A glutamate on a target helix stands out at this site, a negative charge beside a patch of phenylalanines, leucines and valines. The target is a DUF3151 family protein from Actinomycetota, possibly a single domain of it, and the binder is a nanobody. Every structure and binding effect described here is a computational prediction, with no measurement behind it.

Target sequence: MHLASRIASGDDGARRLAVGLAPRSSLVWWACGISTNDEVARYAAFRVGYHRGLDSLRANGWRGSGFVRWTHPGNLGFLRCLLGVQFAAGLLGEVDEQERCRLFLLQLDPSGVPVEEAARFGETFR

Starting nanobody: DVQLQASGGGSVQAGGSLRLSCVASQNIETIFWMGWYRQVPGSQRERVALILGEKTKYAGSVEGRFTISRDNAKNSIYLQMNNLKPEDSAVYYCRAFKYRSYWGQGTQVTVSS

Residues are numbered sequentially along each chain, not by an antibody scheme, and all mutations are in the nanobody. The glutamate is the target's Glu123, which at the start forms a hydrogen bond with framework Tyr37 and a salt bridge with framework Arg47. Around it, CDR1 lies against the target's Phe87 and Ala118, CDR2 covers its Val115, and CDR3 reaches from its Leu91 to its Phe125.

Following Y99N in CDR3, the target is predicted to be bound better than by the starting design. Tyr99 lies against the target's Phe87, Gly90, Leu91 and Gln98 and hydrogen-bonds to Gln98. Asparagine keeps that bond and the Gly90 and Leu91 contacts, so a compact amide may do the useful work without a ring to accommodate. The mutation is carried forward.

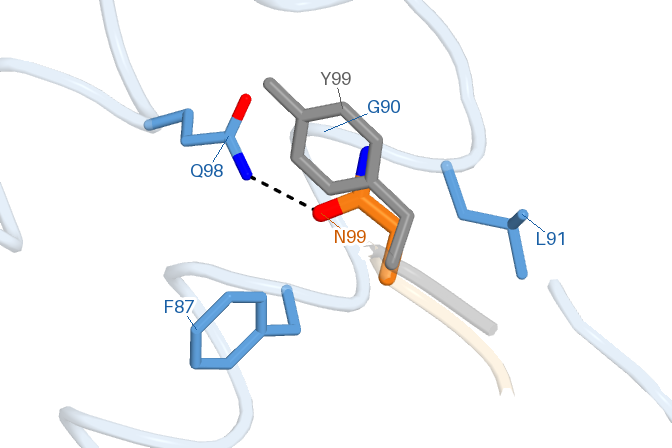
Y99N beside the target's Phe87, Gly90, Leu91 and Gln98, with the old side chain gray, the new one orange and target residues blue. Throughout, dashed lines are the polar contacts of just the one model drawn; the text follows the consensus of the predictions, so the two can differ.

Once L50T and L52F are made in CDR2, the nanobody is expected to grip far more loosely than the best design so far. Both leucines rest on the target's Val115, and Leu50 also on Ala119. The variant has no reliable modelled pose. A shorter, polar threonine could weaken this nonpolar cover, but the two mutations cannot be separated here.

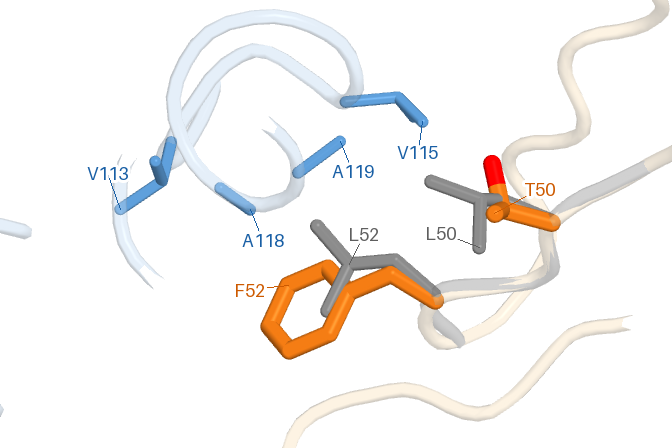
L50T and L52F, overlaid on the earlier pose, near the target's Val113, Val115, Ala118 and Ala119.

K55Y in CDR2 appears highly detrimental to predicted binding. Lys55 hydrogen-bonds to the backbone of the target's Ser111 and Val113 and leans on Val115. With tyrosine, no dependable complex emerges. A rigid ring probably cannot imitate a flexible chain whose amino group reaches two backbone carbonyls.

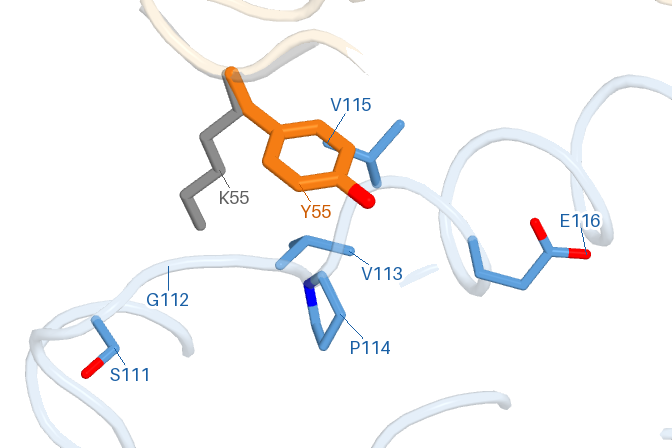
K55Y, overlaid on the earlier pose, beside the target's loop from Ser111 to Pro114.

For K55L, the computed call is much worse, again with no trustworthy pose. Leucine could in principle retain the nonpolar contact with the target's Val115, but its side chain cannot donate hydrogen bonds. This suggests that the tip of the lysine is what counts.

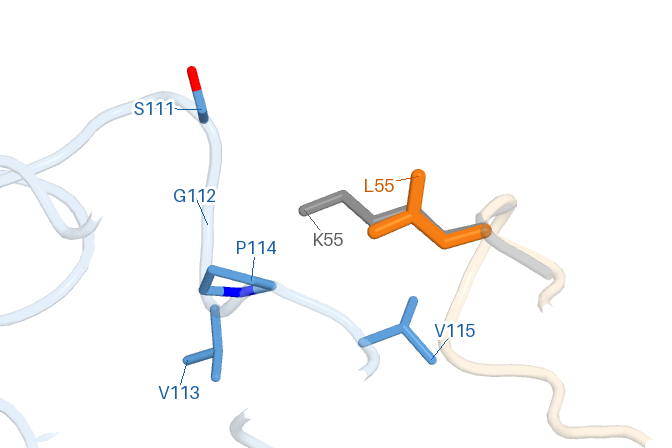
K55L, overlaid on the earlier pose, near the target's Ser111, Val113 and Val115.

Following F97Y and S101G in CDR3, predicted binding is far worse than for the best design so far. Phe97 nestles among the target's Phe87, Phe121, Gly122 and Phe125, while Ser101 hydrogen-bonds to the Gly122 backbone. The variant's placement is uncertain. One mutation brings a hydroxyl to a nonpolar spot and the other removes a bonding side chain, and either could contribute.

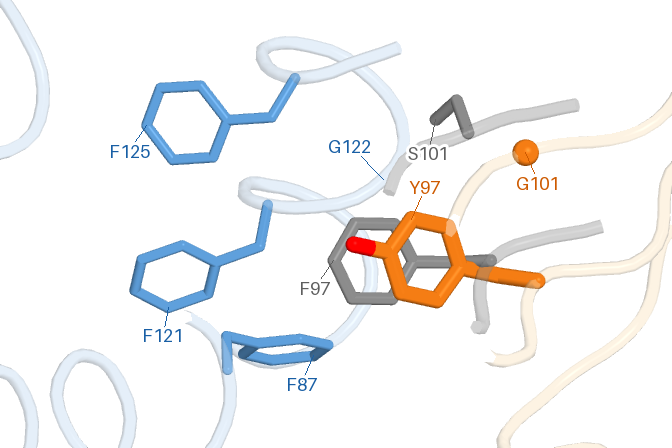
F97Y and S101G with the target's Phe87, Phe121, Gly122 and Phe125.

With N99R, the modelled grip is about as tight as that of the best design so far. Arginine touches only the target's Leu91, giving up Gly90 and the bond to Gln98. That bond is apparently dispensable, at least with a flexible side chain here. Asn99 stays.

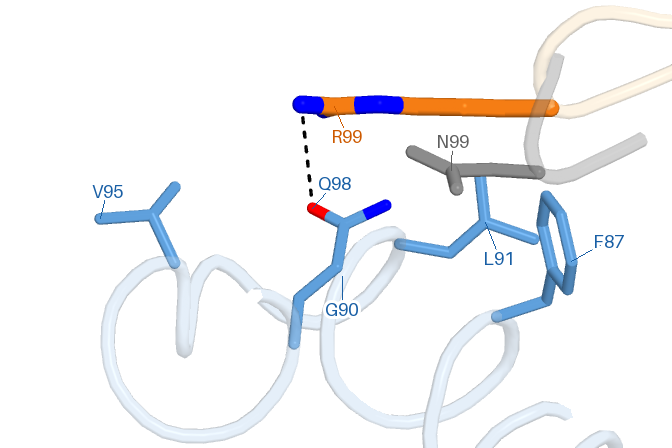
N99R near the target's Gly90, Leu91 and Gln98.

F32L in CDR1, together with N99L, appears very harmful to predicted binding. Phe32 spans the target's Leu83, Phe87, Val113 and Ala118, and Asn99 bonds to its Gln98. No convincing pose is found. Leucine may be too small to replace so broad a ring, although the loss of polarity at position 99 could share the blame.

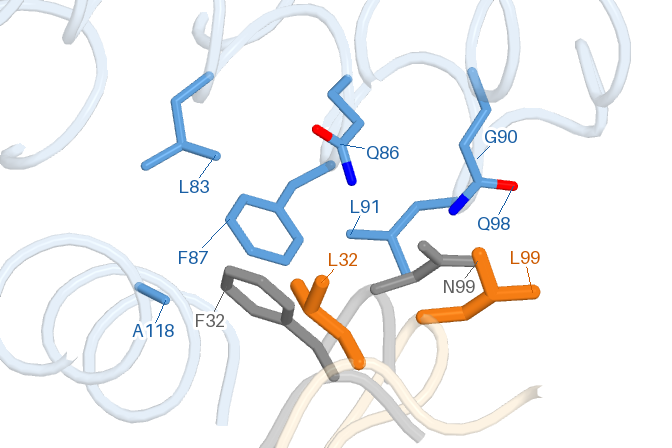
F32L and N99L with the target's Leu83, Phe87, Leu91, Gln98 and Ala118.

The prediction for N99W is worse binding. Tryptophan touches the target's Phe87, Gly90, Leu91 and Gln98, much as the original tyrosine does, but makes no hydrogen bond. Since tyrosine also trails asparagine while arginine matches it, rigid aromatic bulk seems a likelier problem than length.

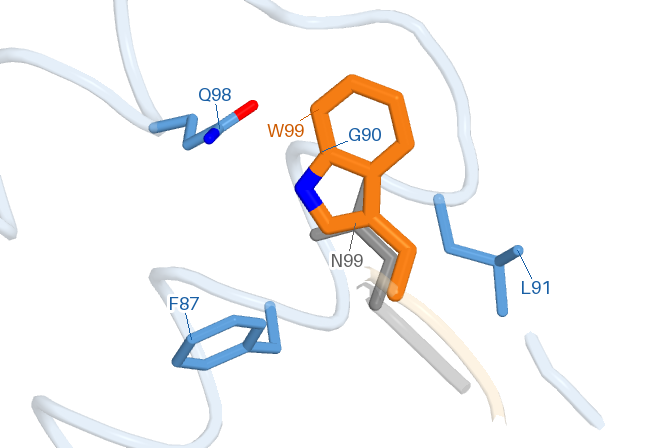
N99W against the target's Phe87, Gly90, Leu91 and Gln98.

Following F97Y alone, the target is predicted to be bound far worse than by the best design so far. Tyrosine still meets the target's Phe87, Phe121 and Gly122, but loses Phe125. Its hydroxyl finds no hydrogen-bond partner on the target and may displace the ring. This mutation is enough to account for a large loss in the earlier pairing with S101G.

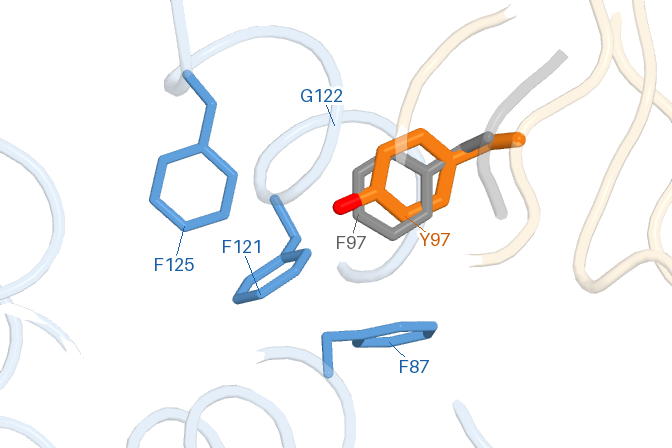
F97Y among the target's Phe87, Phe121, Gly122 and Phe125.

Once K57S is made in CDR2, the nanobody is expected to grip more tightly than the best design so far. Lys57 by now touches only the target's Val115 and forms no salt bridge with neighboring Glu116. Serine keeps the Val115 contact and hydrogen-bonds to Glu116, a plausible source of the gain, even though the binder's Lys55 slips off Val115. K57S is kept alongside Y99N.

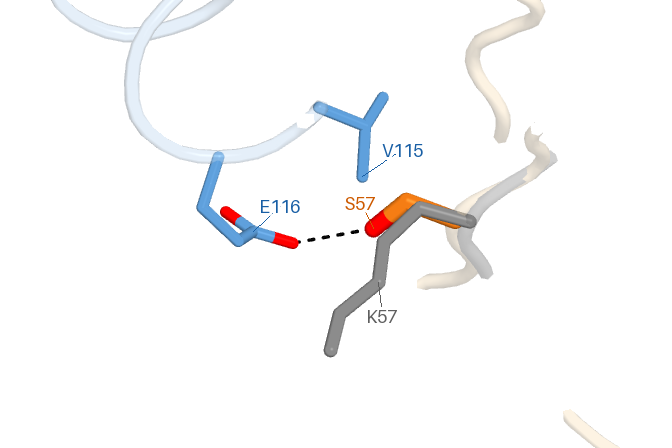
K57S beside the target's Val115 and Glu116.

K55N with S101D appears strongly detrimental in the model. Asn55 only grazes the target's loop and loses both backbone bonds, presumably for lack of reach. Asp101 gains contact with the target's Gly122, which Ser101 now hardly meets, while the binder's Trp33, Tyr37 and Leu50 each lose some packing. The result fits the other Lys55 replacements, but the aspartate may also contribute.

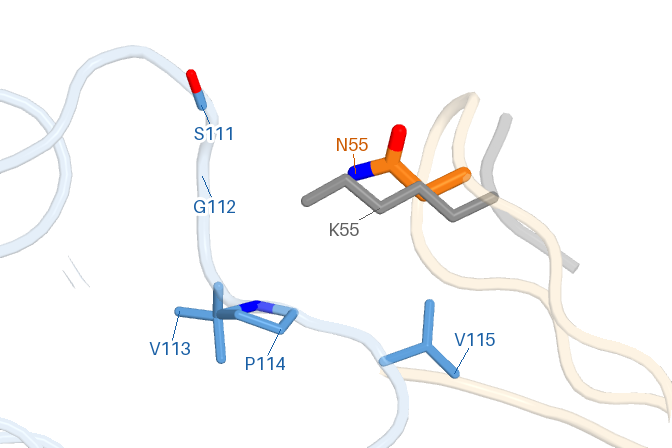
K55N beside the target's Ser111, Val113 and Val115.

For L52G, the computed verdict is much worse. Glycine all but abandons the leucine's contact with the target's Val115. The binder's Lys55 also loses its bond to Val113, and its Leu50 and Tyr37 lose packing on Ala119 and Glu123. A side chain here may brace CDR2 as well as cover the target.

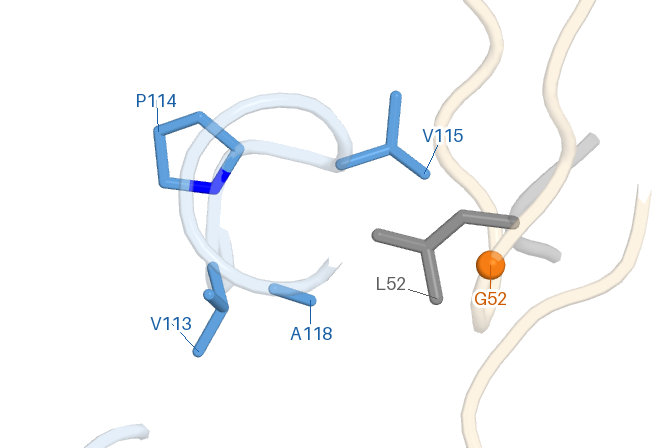
L52G near the target's Val113, Val115 and Ala118.

Following S57Y, predicted binding falls far below that of the best design so far. Tyrosine still touches the target's Val115 but loses the hydrogen bond to Glu116, and a new contact between the binder's Arg47 and Ala119 does not compensate. The stiff ring may fit poorly against the start of this helix.

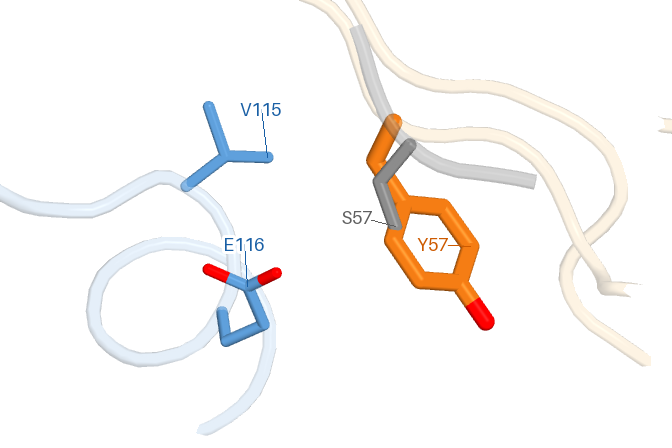
S57Y beside the target's Val115 and Glu116.

With L52F and R100G, the nanobody is expected to hold on about as tightly as the best design so far. Phe52 trades the target's Val115 for Leu83, Val113 and Ala118, while the binder's Tyr37 loses its hold on Glu123. Position 100 in CDR3 scarcely touches the target as either residue. Gains and losses may cancel, and neither mutation is kept. Phenylalanine is tolerated in this setting, which casts suspicion on L50T in the earlier pair.

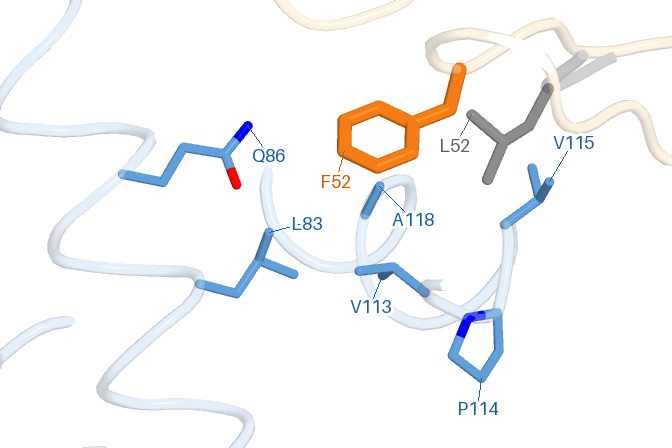
L52F near the target's Leu83, Val113, Val115 and Ala118.

R100V appears inconsequential for predicted binding. Arg100, which forms a salt bridge with the target's Glu39 in the starting design, now only brushes Leu91 and Phe125. Valine settles against Leu91 without evident benefit, as might be expected at the rim of an interface. Arg100 remains.

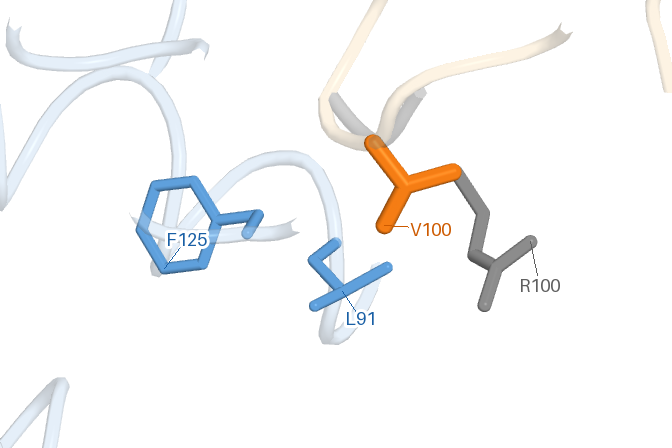
R100V near the target's Leu91 and Phe125.

For S57M with S101P, the prediction is better binding. Methionine gives up the serine's hydrogen bond but lies along both the target's Val115 and Glu116, perhaps bending where tyrosine cannot. Pro101 meets the target's Phe125, as does the binder's Arg100, and proline may also stiffen CDR3. The binder's Phe32, Trp33 and Arg95 each shed a contact. Both mutations are carried forward, and neither can be credited alone.

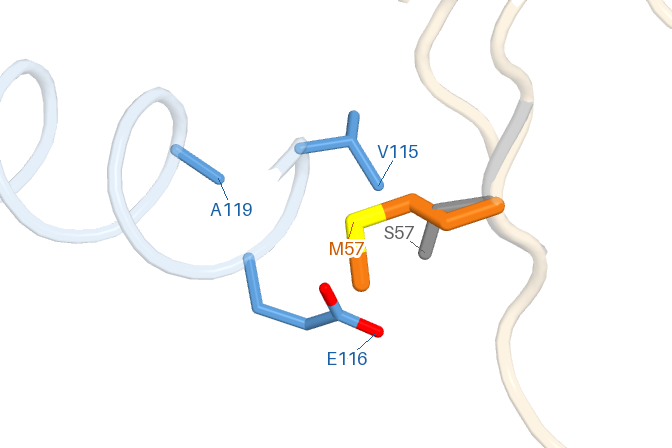
S57M beside the target's Val115, Glu116 and Ala119.

Following N99T and R100F, the target is predicted to be bound worse than by the best design so far. Thr99 adds contact with the target's Phe87 but loses the bond to Gln98, and Phe100 touches the same Leu91 and Phe125 as arginine. Since N99R loses that bond at no cost, the contacts do not clearly explain the decline.

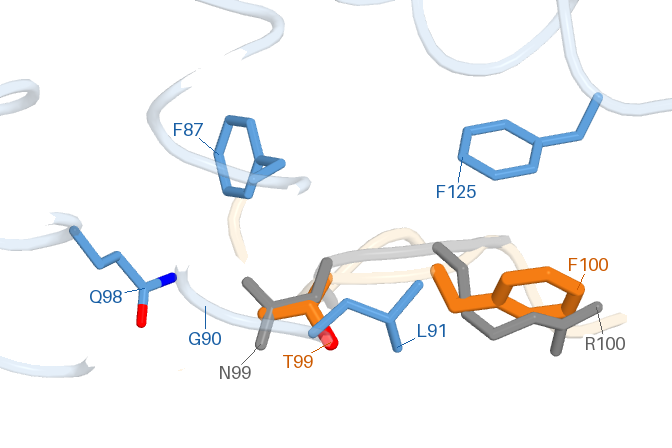
N99T and R100F with the target's Phe87, Leu91, Gln98 and Phe125.

Once L52I is made, the modelled grip is looser than that of the best design so far. Isoleucine still rests on the target's Val115, but the binder's Lys55 shifts onto Val115 and loses its bond to Val113, as Arg47 leaves Ala119. Branching next to the backbone may nudge CDR2 out of place, so Leu52 stays.

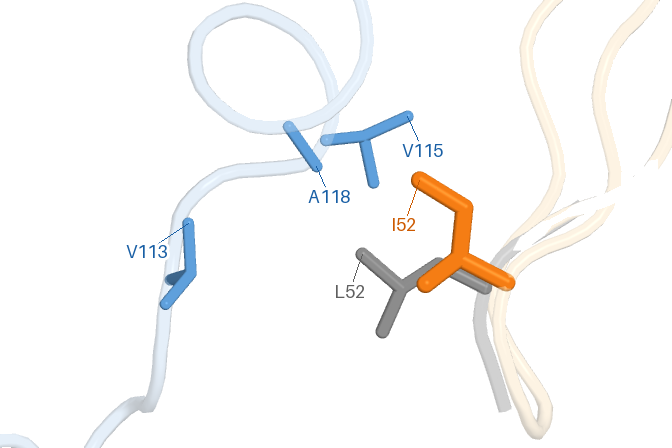
L52I near the target's Val113, Val115 and Ala118.

The best design overall carries Y99N, K57M (reached through serine) and S101P. It is predicted to bind far better than the starting nanobody, with a confidently modelled interface.

Final nanobody: DVQLQASGGGSVQAGGSLRLSCVASQNIETIFWMGWYRQVPGSQRERVALILGEKTMYAGSVEGRFTISRDNAKNSIYLQMNNLKPEDSAVYYCRAFKNRPYWGQGTQVTVSS

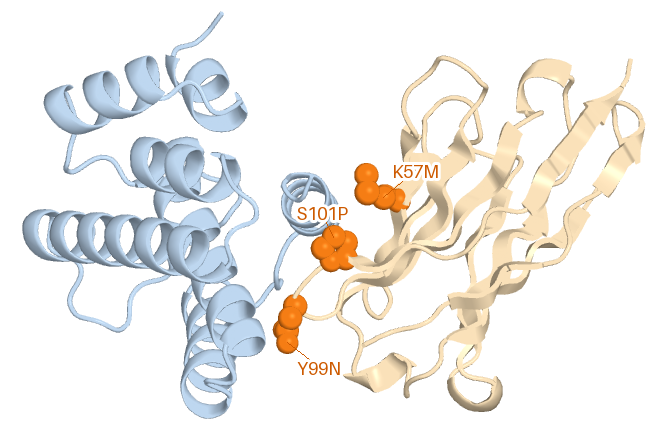
The final complex, with the target pale blue, the nanobody pale orange and side chains that differ from the start as orange spheres.

The predictions favor a binder that sets a plain phenylalanine at position 97 among the target's Phe87, Phe121 and Phe125, and a lysine at position 55 to reach the backbone of its Ser111 and Val113. They favor leucine at 52 over the target's Val115. Phe32 and Leu50 also seem worth keeping as nonpolar cover, though each is changed only in a pair. The binder's Tyr37 and Arg47 hold Glu123 and its Trp33 bonds to the Ala118 backbone, but none of these three is tested by mutation.

There is more freedom at the edges. The predictions favor serine at 57, or better still methionine there together with proline at 101, and a compact amide or flexible arginine at 99. Position 100 accepts valine as readily as arginine. They disfavor a hydroxyl on the ring at 97, any tested replacement of Lys55, glycine or isoleucine at 52, tyrosine at 57 and large aromatic rings at 99.